The target is an SRPBCC domain-containing protein from Actinomycetes, possibly just one domain of it.

Its sequence is: MTGDIATASIRVEATPDEVWEALTDPDRIKEYYFGTTVTTDWAVGSPITWAGEYEGKSYEDHGEILEVRRPRLLRHTHFSPLGGKPDAPANHHTLTYTLTEVGDATQVTLQQDNNDSAEAAEHSADNWRTMLEGLKAAVEKRGDAPSDRLPSTG

The starting binder is an antibody Fv: VH: QLQLQESGPGLVKPSETLTLTCTVSGGSVRAFFTSLVWIRQPPGKGLEWIGHIFYSGETNYNPSLKSRVTVSVDTSKNQFSLKLNSVAATDTALYYCARARQPGADSGQVIWGQGTLVTVSS VL: QSALTQPASVSGSPGQSITISCTGTSSNNIGNSDVSWYQQHPGKAPELMIYKDSNRPSGVSDRFSGSKSGNTASLTISGLQAEDEADYYCSSFDSSGNRVFGGGTKLTVL

Predicted structure:
Amino acid sequence: MTGDIATASIRVEATPDEVWEALTDPDRIKEYYFGTTVTTDWAVGSPITWAGEYEGKSYEDHGEILEVRRPRLLRHTHFSPLGGKPDAPANHHTLTYTLTEVGDATQVTLQQDNNDSAEAAEHSADNWRTMLEGLKAAVEKRGDAPSDRLPSTG
Amino acid sequence: QLQLQESGPGLVKPSETLTLTCTVSGGSVRAFFTSLVWIRQPPGKGLEWIGHIFYSGETNYNPSLKSRVTVSVDTSKNQFSLKLNSVAATDTALYYCARARQPGADSGQVIWGQGTLVTVSS
Amino acid sequence: QSALTQPASVSGSPGQSITISCTGTSSNNIGNSDVSWYQQHPGKAPELMIYKDSNRPSGVSDRFSGSKSGNTASLTISGLQAEDEADYYCSSFDSSGNRVFGGGTKLTVL
């Protein structure tokens, strides 16, 4: 971790395994990560890409998987060409997800390094909290699967 | 509808600090893949980019202003601000805030505020 | 001094077509960067006319078209009308990712 650190945390009423599935399943990620398509095999050393449309063109962020310890820790790098910095290692972020059991729930902590200032770190942490709120909502609603739905044939 | 509105002093004395605030309504300052942006236009001149802050923690500032400028975000008020230190007469301009949620097929243009005139004068 | 070069003014008569050029510099080569065009009437905020070199946002007349070849982008307005009289700015990104603007072109409809 280098530079100013952004930290976002949320409590998810689910097990670490359930949270992990939502963190690593591309279809689940697309749901809470604003339509983003993630491509990776989740192997240490492998690339990871995040793709979508921005300014009427496809964008693609990229990174490398650094550490995977299911269901406790996921670490990868991240670089967005849209952020206005040259694509060089000095401008990449490292993101670390840590999942900790708290009773029957999971505390999810996301840290992002290499923010350009404390003010920028606070802003990025606020944005990551929004994504974590989406993760929480997606996991808790699917974990409850209580709905019966039958076609109405009146 | 997402709307941006600048506010701040219309008159600032030389050597003082200019602070402008952009209030966002109909949306949030917290939005992925967006930049919160300040742009200015000196009287009778073209547009000049001041700087931006990106959702993932990147900042870029116009090199000619970099030593004097800061962009910050106050999420609790759904606002972002420009601070420009040590102003001079050459900082007199119409100041715009903007949110650059870059376009998809139907939307995602740069959304501009209305602009606020700042005059630097004794 | 603008990062992108535009002519200071262009003029045309109603019904004609005109083209406004936008040329990058050696440090602001726009061949690999998206170019946008903005129209600004007096006293109003700029409005996006063209993005990603040639795309029109919803609601922009097909009389406006954009193109790019090498380090030069062009905005073409066909069927020129009185209300097209405005200032026009191109915009792109420099090699450090900062947004830059051209110096602007005043279009006069005679």
């Amino acid at each position: 971790m280098t530079g100013d650190i952004a930290t976002a945390s949320i409590r998810v009423e689910a097990t670490p395994d359930e949270v992990w599935e939502a963190l690593t399943d591309p279809d689940r990620i697309k749901e809470y990560y604003f339509g983003t398509t993630v491509t990776t095999d989740w192997a240490v050393g492998s690339p990871i890409t995040w793709a979508g449309e921005y300014e009427g063109k496809s964008y693609e962020d990229h990174g490398e998987i650094l550490e995977v310890r299911r269901p406790r820790l996921l670490r990868h790098t991240h670089f967005s060409p849209l952020g206005g910095k040259p694509d060089a290692p000095a401008n990449h972020h490292t993101l670390t997800y840590t999942l900790t059991e708290v009773g029957d729930a999971t505390q999810v902590t996301l840290q992002q390094d290499n923010n350009d200032s404390a003010e920028a770190a606070e802003h990025s942490a606020d944005n990551w909290r929004t994504m974590l709120e989406g993760l929480k909502a997606a996991v808790e609603k699917r974990g409850d699967a209580p709905s019966d739905r039958l076609p109405s044939t009146g | 509808q997402l709307q941006l509105q600048e506010s701040g002093p219309g008159l600032v004395k030389p050597s003082e600090t200019l602070t402008l605030t952009c209030t966002v309504s109909g949306g949030s300052v917290r939005a992925f893949f967006t930049s919160l942006v300040w742009i200015r236009q000196p009287p009778g001149k073209g547009l000049e980019w001041i700087g931006h802050i990106f959702y993932s923690g990147e900042t870029n500032y116009n090199p000619s202003l970099k030593s004097r400028v800061t962009v910050s975000v106050d999420t609790s008020k759904n606002q972002f601000s420009l601070k420009l230190n040590s102003v001079a007469a050459t900082d007199t301009a119409l100041y715009y805030c903007a949110r650059a949620r870059q376009p998809g097929a139907d939307s995602g243009q740069v959304i501009w505020g209305q602009g606020t005139l700042v005059t630097v004068s004794s | 001094q603008s990062a992108l070069t535009q002519p200071a003014s262009v003029s045309g008569s109603p019904g004609q077509s005109i083209t406004i050029s936008c040329t990058g510099t050696s440090s602001n080569n726009i061949g690999n960067s998206d170019v946008s065009w903005y129209q600004q009437h007096p006293g109003k905020a700029p409005e996006l006319m063209i993005y990603k070199d040639s795309n029109r946002p919803s609601g922009v007349s097909d009389r406006f078209s954009g193109s790019k070849s090498g380090n030069t982008a062009s905005l073409t307005i066909s069927g020129l009308q009185a209300e097209d009289e405005a200032d026009y700015y191109c915009s792109s990104f420099d090699s450090s990712g900062n947004r830059v603007f051209g110096g602007g072109t005043k279009l006069t409809v005679l």

The site includes a helix bearing His123, Asn127 and Trp128, strand residues such as Trp50, His78 and His93, and loops around Phe34, Tyr59 and Leu82. The antibody initially engages it mainly through CDR-H1 and CDR-H2. Binder residues carry H: or L: for the heavy or light chain, numbered sequentially along each, while target residues have no prefix.

All structures and outcomes here are computed predictions, unverified by experiment. Each trial modifies the best design so far, called the reference, and is judged against it.

What is your verdict on H:p.Phe32Met: a help, a hindrance, or neither? A predicted hindrance. In CDR-H1, H:Phe32 nestles against Tyr33, Phe34, Asn127 and Trp128, whereas the methionine variant cannot be placed reliably. A flexible chain may anchor this design less well than a rigid ring among aromatic neighbours.

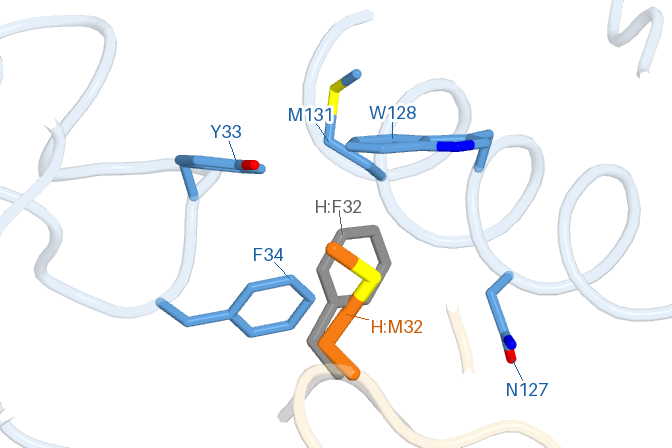
H:p.Phe32Met beside Tyr33, Phe34 and Trp128, with the old side chain gray, the new one orange and target residues blue. Only one of the repeated predictions is pictured each time, with dashes for its possible hydrogen bonds; the text counts only contacts that most of the models share.

May I ask whether H:p.Pro103Leu is bad news for binding? Yes, the prediction is bad news. This CDR-H3 proline has no steady partner. Leucine reaches Tyr59, but the binder shifts and H:Phe33 loses Tyr54, so the new contact may cost more than it returns.

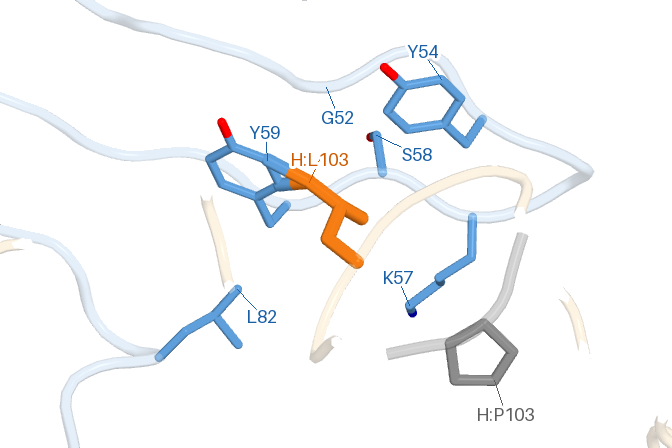
H:p.Pro103Leu with Tyr54, Tyr59 and Leu82.

Should we expect H:p.Asp106Asn to boost binding? No, expect a decline. The substitution removes a negative charge from CDR-H3, but neither residue holds a steady contact with the target, so the contacts leave this unexplained.

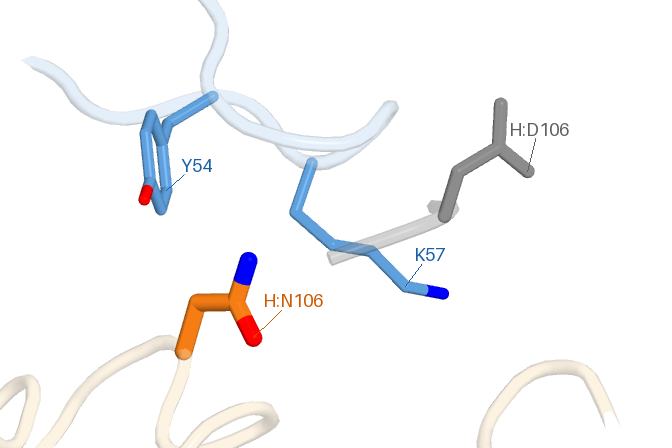
H:p.Asp106Asn with Tyr54 and Lys57.

Does H:p.Ser56Asn/H:p.Gly108Tyr/L:p.Asp34Gly help, hinder, or do neither? It hinders predicted binding severely. The backbone of H:Ser56, in CDR-H2, hydrogen-bonds to His93 and Gln112, while the other positions lack steady partners. The variant has no dependable binding geometry, and no single substitution can be blamed.

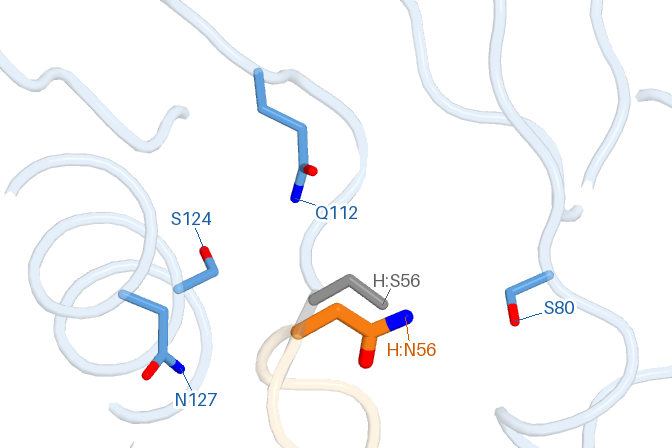
H:p.Ser56Asn with Ser80, Gln112 and Ser124.

Is H:p.Phe54Leu bad news for the binder? Yes, very bad news, as modelled. This CDR-H2 ring rests on Leu82 and Gly83. Leucine remains hydrophobic but lacks the broad, flat face, which may be why the binder's placement becomes uncertain.

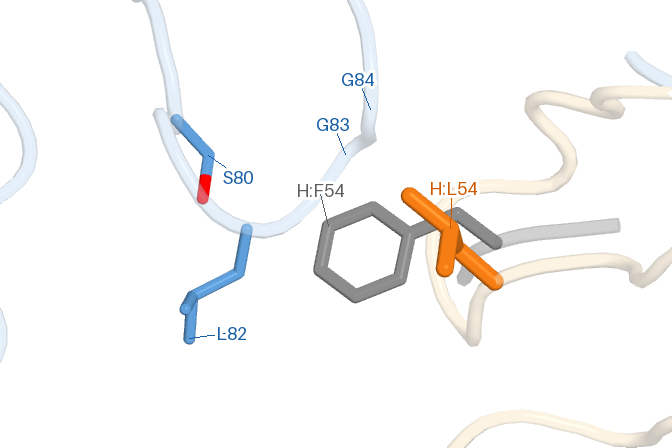
H:p.Phe54Leu with Leu82, Gly83 and Gly84.

Would you expect a boost from H:p.Phe32Met/H:p.Asp106Asn? No, expect a steep decline. Each was unfavourable alone, and together they yield no credible complex. Losing the ring beside Phe34 and Trp128 plausibly contributes.

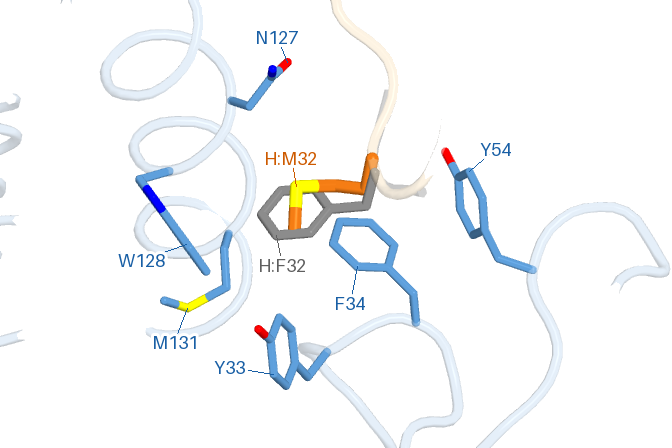
H:p.Phe32Met with Tyr33, Phe34, Tyr54 and Trp128.

How do you judge L:p.Asp34Trp: help, hindrance, or neither? A major hindrance is predicted. This CDR-L1 aspartate has no steady target contact, yet with tryptophan the binder cannot be positioned with confidence. The bulky ring might disturb neighbouring loops, though the contacts offer no explanation.

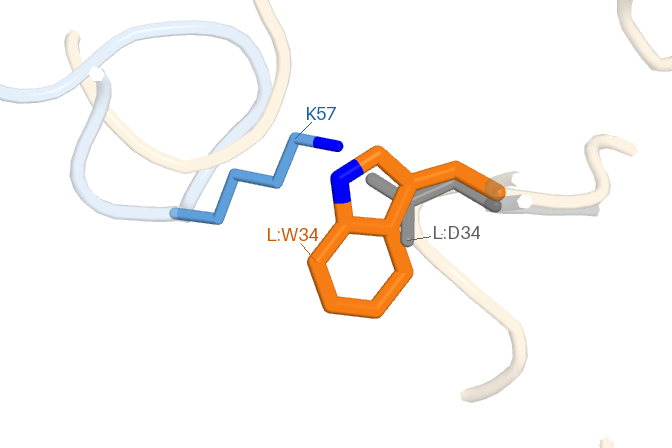
L:p.Asp34Trp with Lys57.

Would you call H:p.Phe32Ile/H:p.Ala100Phe/H:p.Gly104Lys bad news? Yes, computed binding is far worse. A branched side chain replaces the ring beside Trp128, while CDR-H3 gains bulk and charge at previously unengaged positions. No trustworthy arrangement emerges, and the effects cannot be separated.

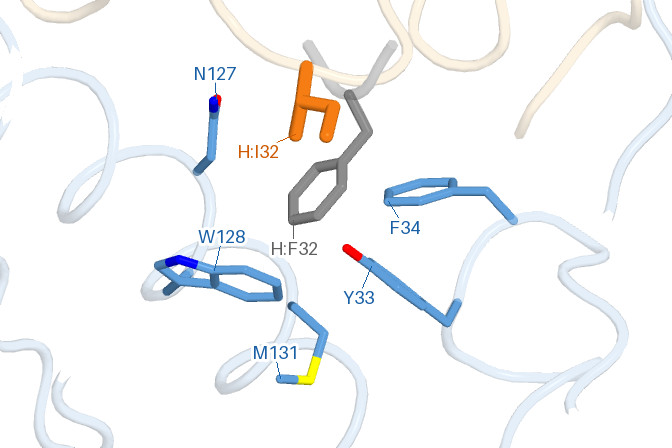
H:p.Phe32Ile with Tyr33, Phe34 and Trp128.

Is H:p.Gly57Thr/H:p.Pro103Val likely to strengthen binding? No, a sharp drop is likely. H:Gly57, in CDR-H2, makes a backbone-to-backbone hydrogen bond with Asp116. Threonine may resist a conformation that glycine permits, but the proline changes too, and the resulting complex is too uncertain to interpret.

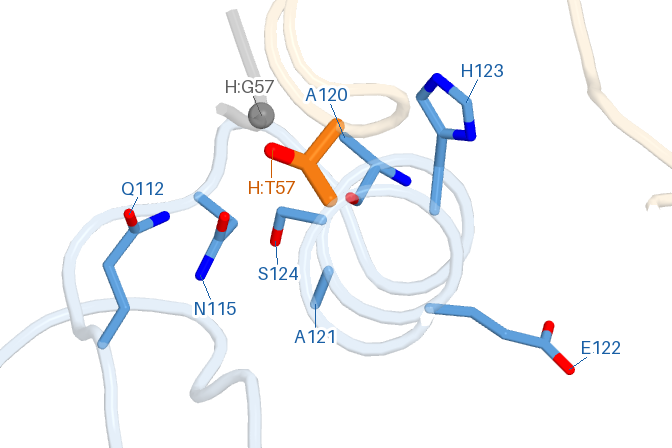
H:p.Gly57Thr with Gln112, Asn115 and Ala120.

What do you make of H:p.Pro103Leu/L:p.Asp34Gly: helpful, harmful, or neither? Very harmful, by prediction. Neither original residue steadily touches the target, and the variant finds no convincing fit. Since the leucine alone costs less, the glycine seems to add harm, perhaps by loosening CDR-L1.

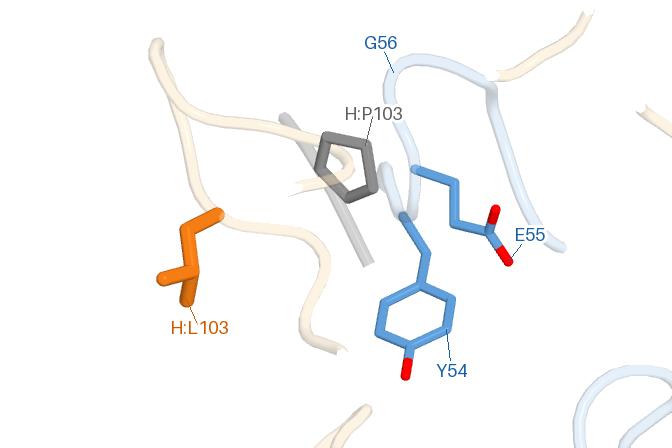
H:p.Pro103Leu with Tyr54, Glu55 and Gly56.

Could you tell me whether H:p.Phe54Leu/H:p.Pro103Leu is bad news? Yes, predicted binding suffers greatly. The ring against Leu82 and Gly83 is removed again, and placement is again doubtful. H:p.Phe54Leu causes a large loss alone and could account for this one.

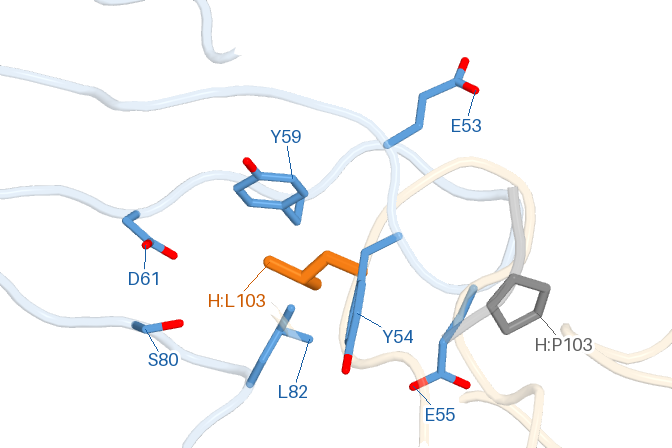
H:p.Pro103Leu with Tyr54, Tyr59, Asp61 and Leu82.

Should we anticipate a boost from H:p.Phe32Leu/H:p.Gly57Gln/H:p.Gln102Ile? No, expect a large decline. All the heavy-chain CDRs change, affecting the ring beside Trp128, the glycine bonded to Asp116 and a glutamine with no steady partner. The new contacts cannot be read reliably, and the cause stays open.

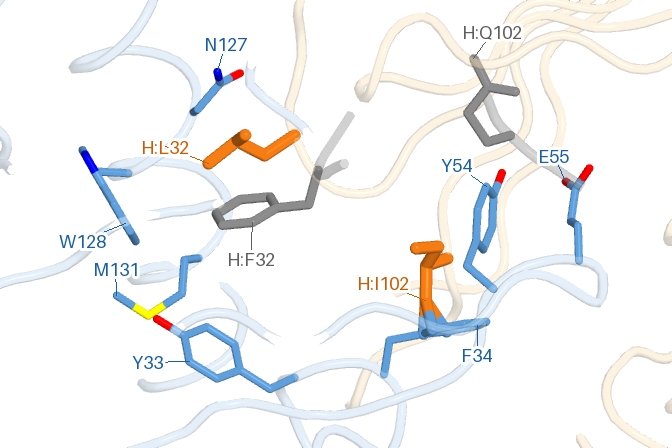
H:p.Phe32Leu/H:p.Gln102Ile with Phe34, Tyr54 and Trp128.

Is H:p.Leu36Asn a help, a hindrance, or neither? A serious hindrance in the prediction. H:Leu36, in CDR-H1, only grazes His123, yet asparagine leaves the binding mode unresolved. A small polar group may fail to supply the packing that supports this loop.

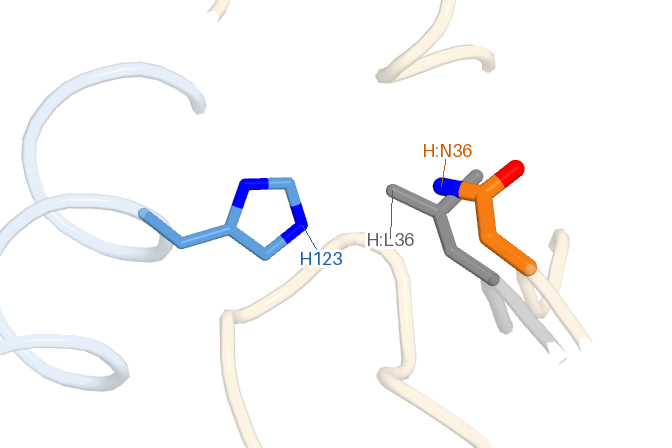
H:p.Leu36Asn with His123.

May I ask whether H:p.Phe32Met/H:p.Leu36Tyr/H:p.Asp106Asn is bad news? No, it is good news for predicted binding, and this variant replaces the starting design as the reference. H:Tyr36 lies against His123, which leucine only brushed. H:Met32 keeps the phenylalanine's partners, and H:Asn106 lightly touches Tyr54. Elsewhere, H:Phe33 gains Tyr33 and Phe34, and H:Tyr55 gains Trp128.

Recall that the same design without the tyrosine fares far worse than the start. That comparison isolates H:p.Leu36Tyr as decisive in this combination, probably because its ring steadies CDR-H1 against the helix.

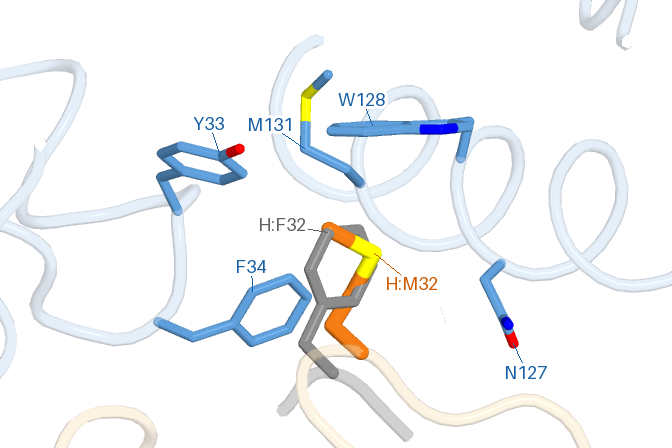
H:p.Phe32Met with Phe34, Asn127, Trp128 and Met131.

Should we expect H:p.Phe54Leu/H:p.Ser56Asp to boost binding? Yes, a boost is predicted, and both substitutions enter the reference. H:Leu54 keeps Leu82, gives up Gly83 and gains a backbone hydrogen bond to His123. H:Asp56 retains the backbone bond to Gln112 and exchanges the one to His93 for packing and hydrogen bonding with His78, a suitable partner for a carboxylate.

The binder also shifts. H:Phe33 trades Phe34 and Tyr59 for Thr36 and Trp50, H:Met32 loses Tyr33, and H:His52 bonds to the backbone of Leu82. Leucine at H:54 was costly earlier, so either the aspartate or the inherited substitutions may accommodate it.

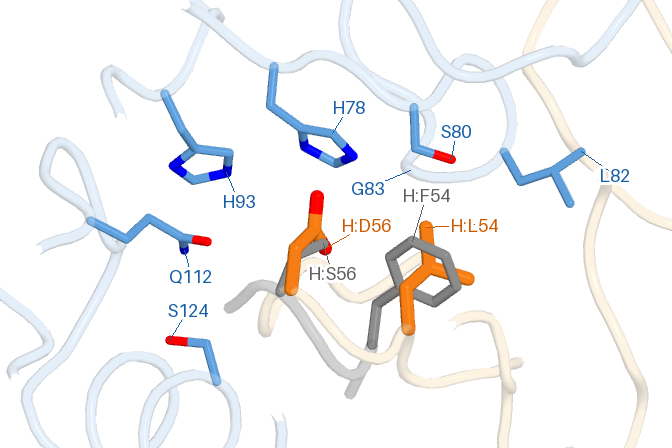
H:p.Phe54Leu/H:p.Ser56Asp with His78, Leu82, His93 and Gln112.

What is your verdict on H:p.Pro103Leu in this reference: help, hindrance, or neither? A predicted help, and it is carried forward. Proline here already rests on Tyr59, and leucine extends that contact to Thr36, Trp50, Ala51 and Asp61. H:Ala105 gains a backbone-to-backbone bond with Phe34. These gains apparently outweigh the lost packing of H:Phe33 on Trp50 and H:Thr75 on Asp126, and the lost backbone bond from L:Asn32 to Ser58. The same substitution hurt the starting design, so the intervening changes probably bring this surface within leucine's reach.

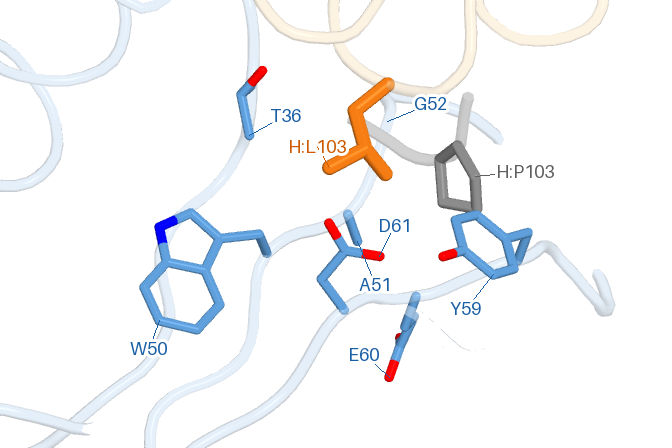
H:p.Pro103Leu with Thr36, Trp50, Ala51, Tyr59 and Asp61.

Do you think H:p.Phe33Tyr/H:p.Glu58Ser/L:p.Asp34Gly is bad news? Yes, very bad news for modelled binding, so the reference stands. H:Tyr33 preserves the packing on Tyr33 and Thr36, and L:Gly34 loses only a glancing touch on Lys57. In CDR-H2, H:Ser58 still hydrogen-bonds to His93 but forfeits glutamate's salt bridge to Lys85 and its packing on both residues. H:Leu103 also loses Ala51.

Removing a like charge near Asp116 does not compensate, nor do new contacts from H:Leu54 to Gly83 and H:Asp56 to His93. The lost salt bridge is a plausible cause, although no variant isolates it.

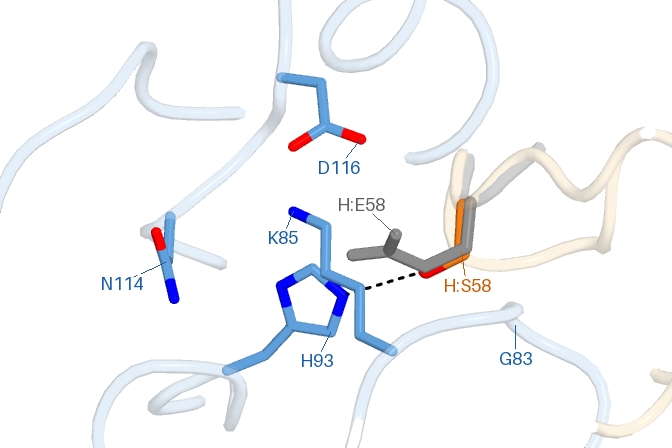
H:p.Glu58Ser with Lys85, His93 and Asp116.

The best design overall carries H:p.Phe32Met/H:p.Leu36Tyr/H:p.Phe54Leu/H:p.Ser56Asp/H:p.Pro103Leu/H:p.Asp106Asn. It is predicted to bind far better than the start, with a confidently modelled interface.

Its sequence is: VH: QLQLQESGPGLVKPSETLTLTCTVSGGSVRAMFTSYVWIRQPPGKGLEWIGHILYDGETNYNPSLKSRVTVSVDTSKNQFSLKLNSVAATDTALYYCARARQLGANSGQVIWGQGTLVTVSS VL: QSALTQPASVSGSPGQSITISCTGTSSNNIGNSDVSWYQQHPGKAPELMIYKDSNRPSGVSDRFSGSKSGNTASLTISGLQAEDEADYYCSSFDSSGNRVFGGGTKLTVL

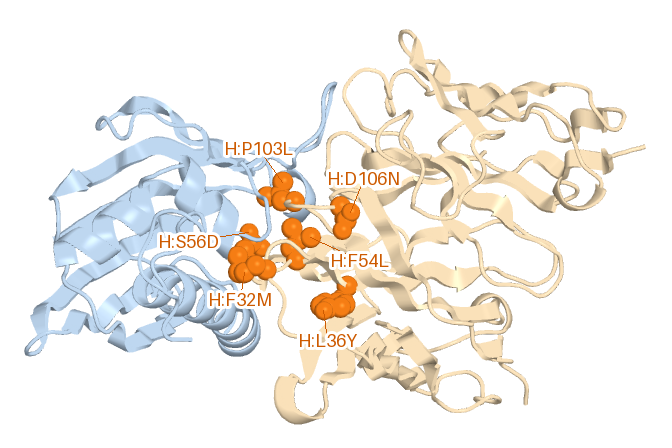
The whole final complex, with the target pale blue, the binder pale orange and side chains that differ from the start as orange spheres.

So what does this target want from a binder? Along the helix, the predictions favour an aromatic residue at H:36 against His123 and a hydrophobic one at H:32 beside Phe34 and Trp128, where methionine succeeds only alongside H:Tyr36. In CDR-H2, they favour leucine at H:54 on Leu82 together with aspartate at H:56 by His78, and probably glutamate at H:58 for Lys85. With these in place, leucine at H:103 covers the surface around Trp50 and Tyr59, while H:Tyr55 and H:Gln102 supply hydrogen bonds to Asp61.

The predictions discourage asparagine at H:36 and tryptophan at L:34 and, less certainly, glycine at L:34, replacing H:Gly57 or shortening H:Glu58. They also favour judging substitutions in context, since several that weaken the starting design's computed binding belong to the best combination.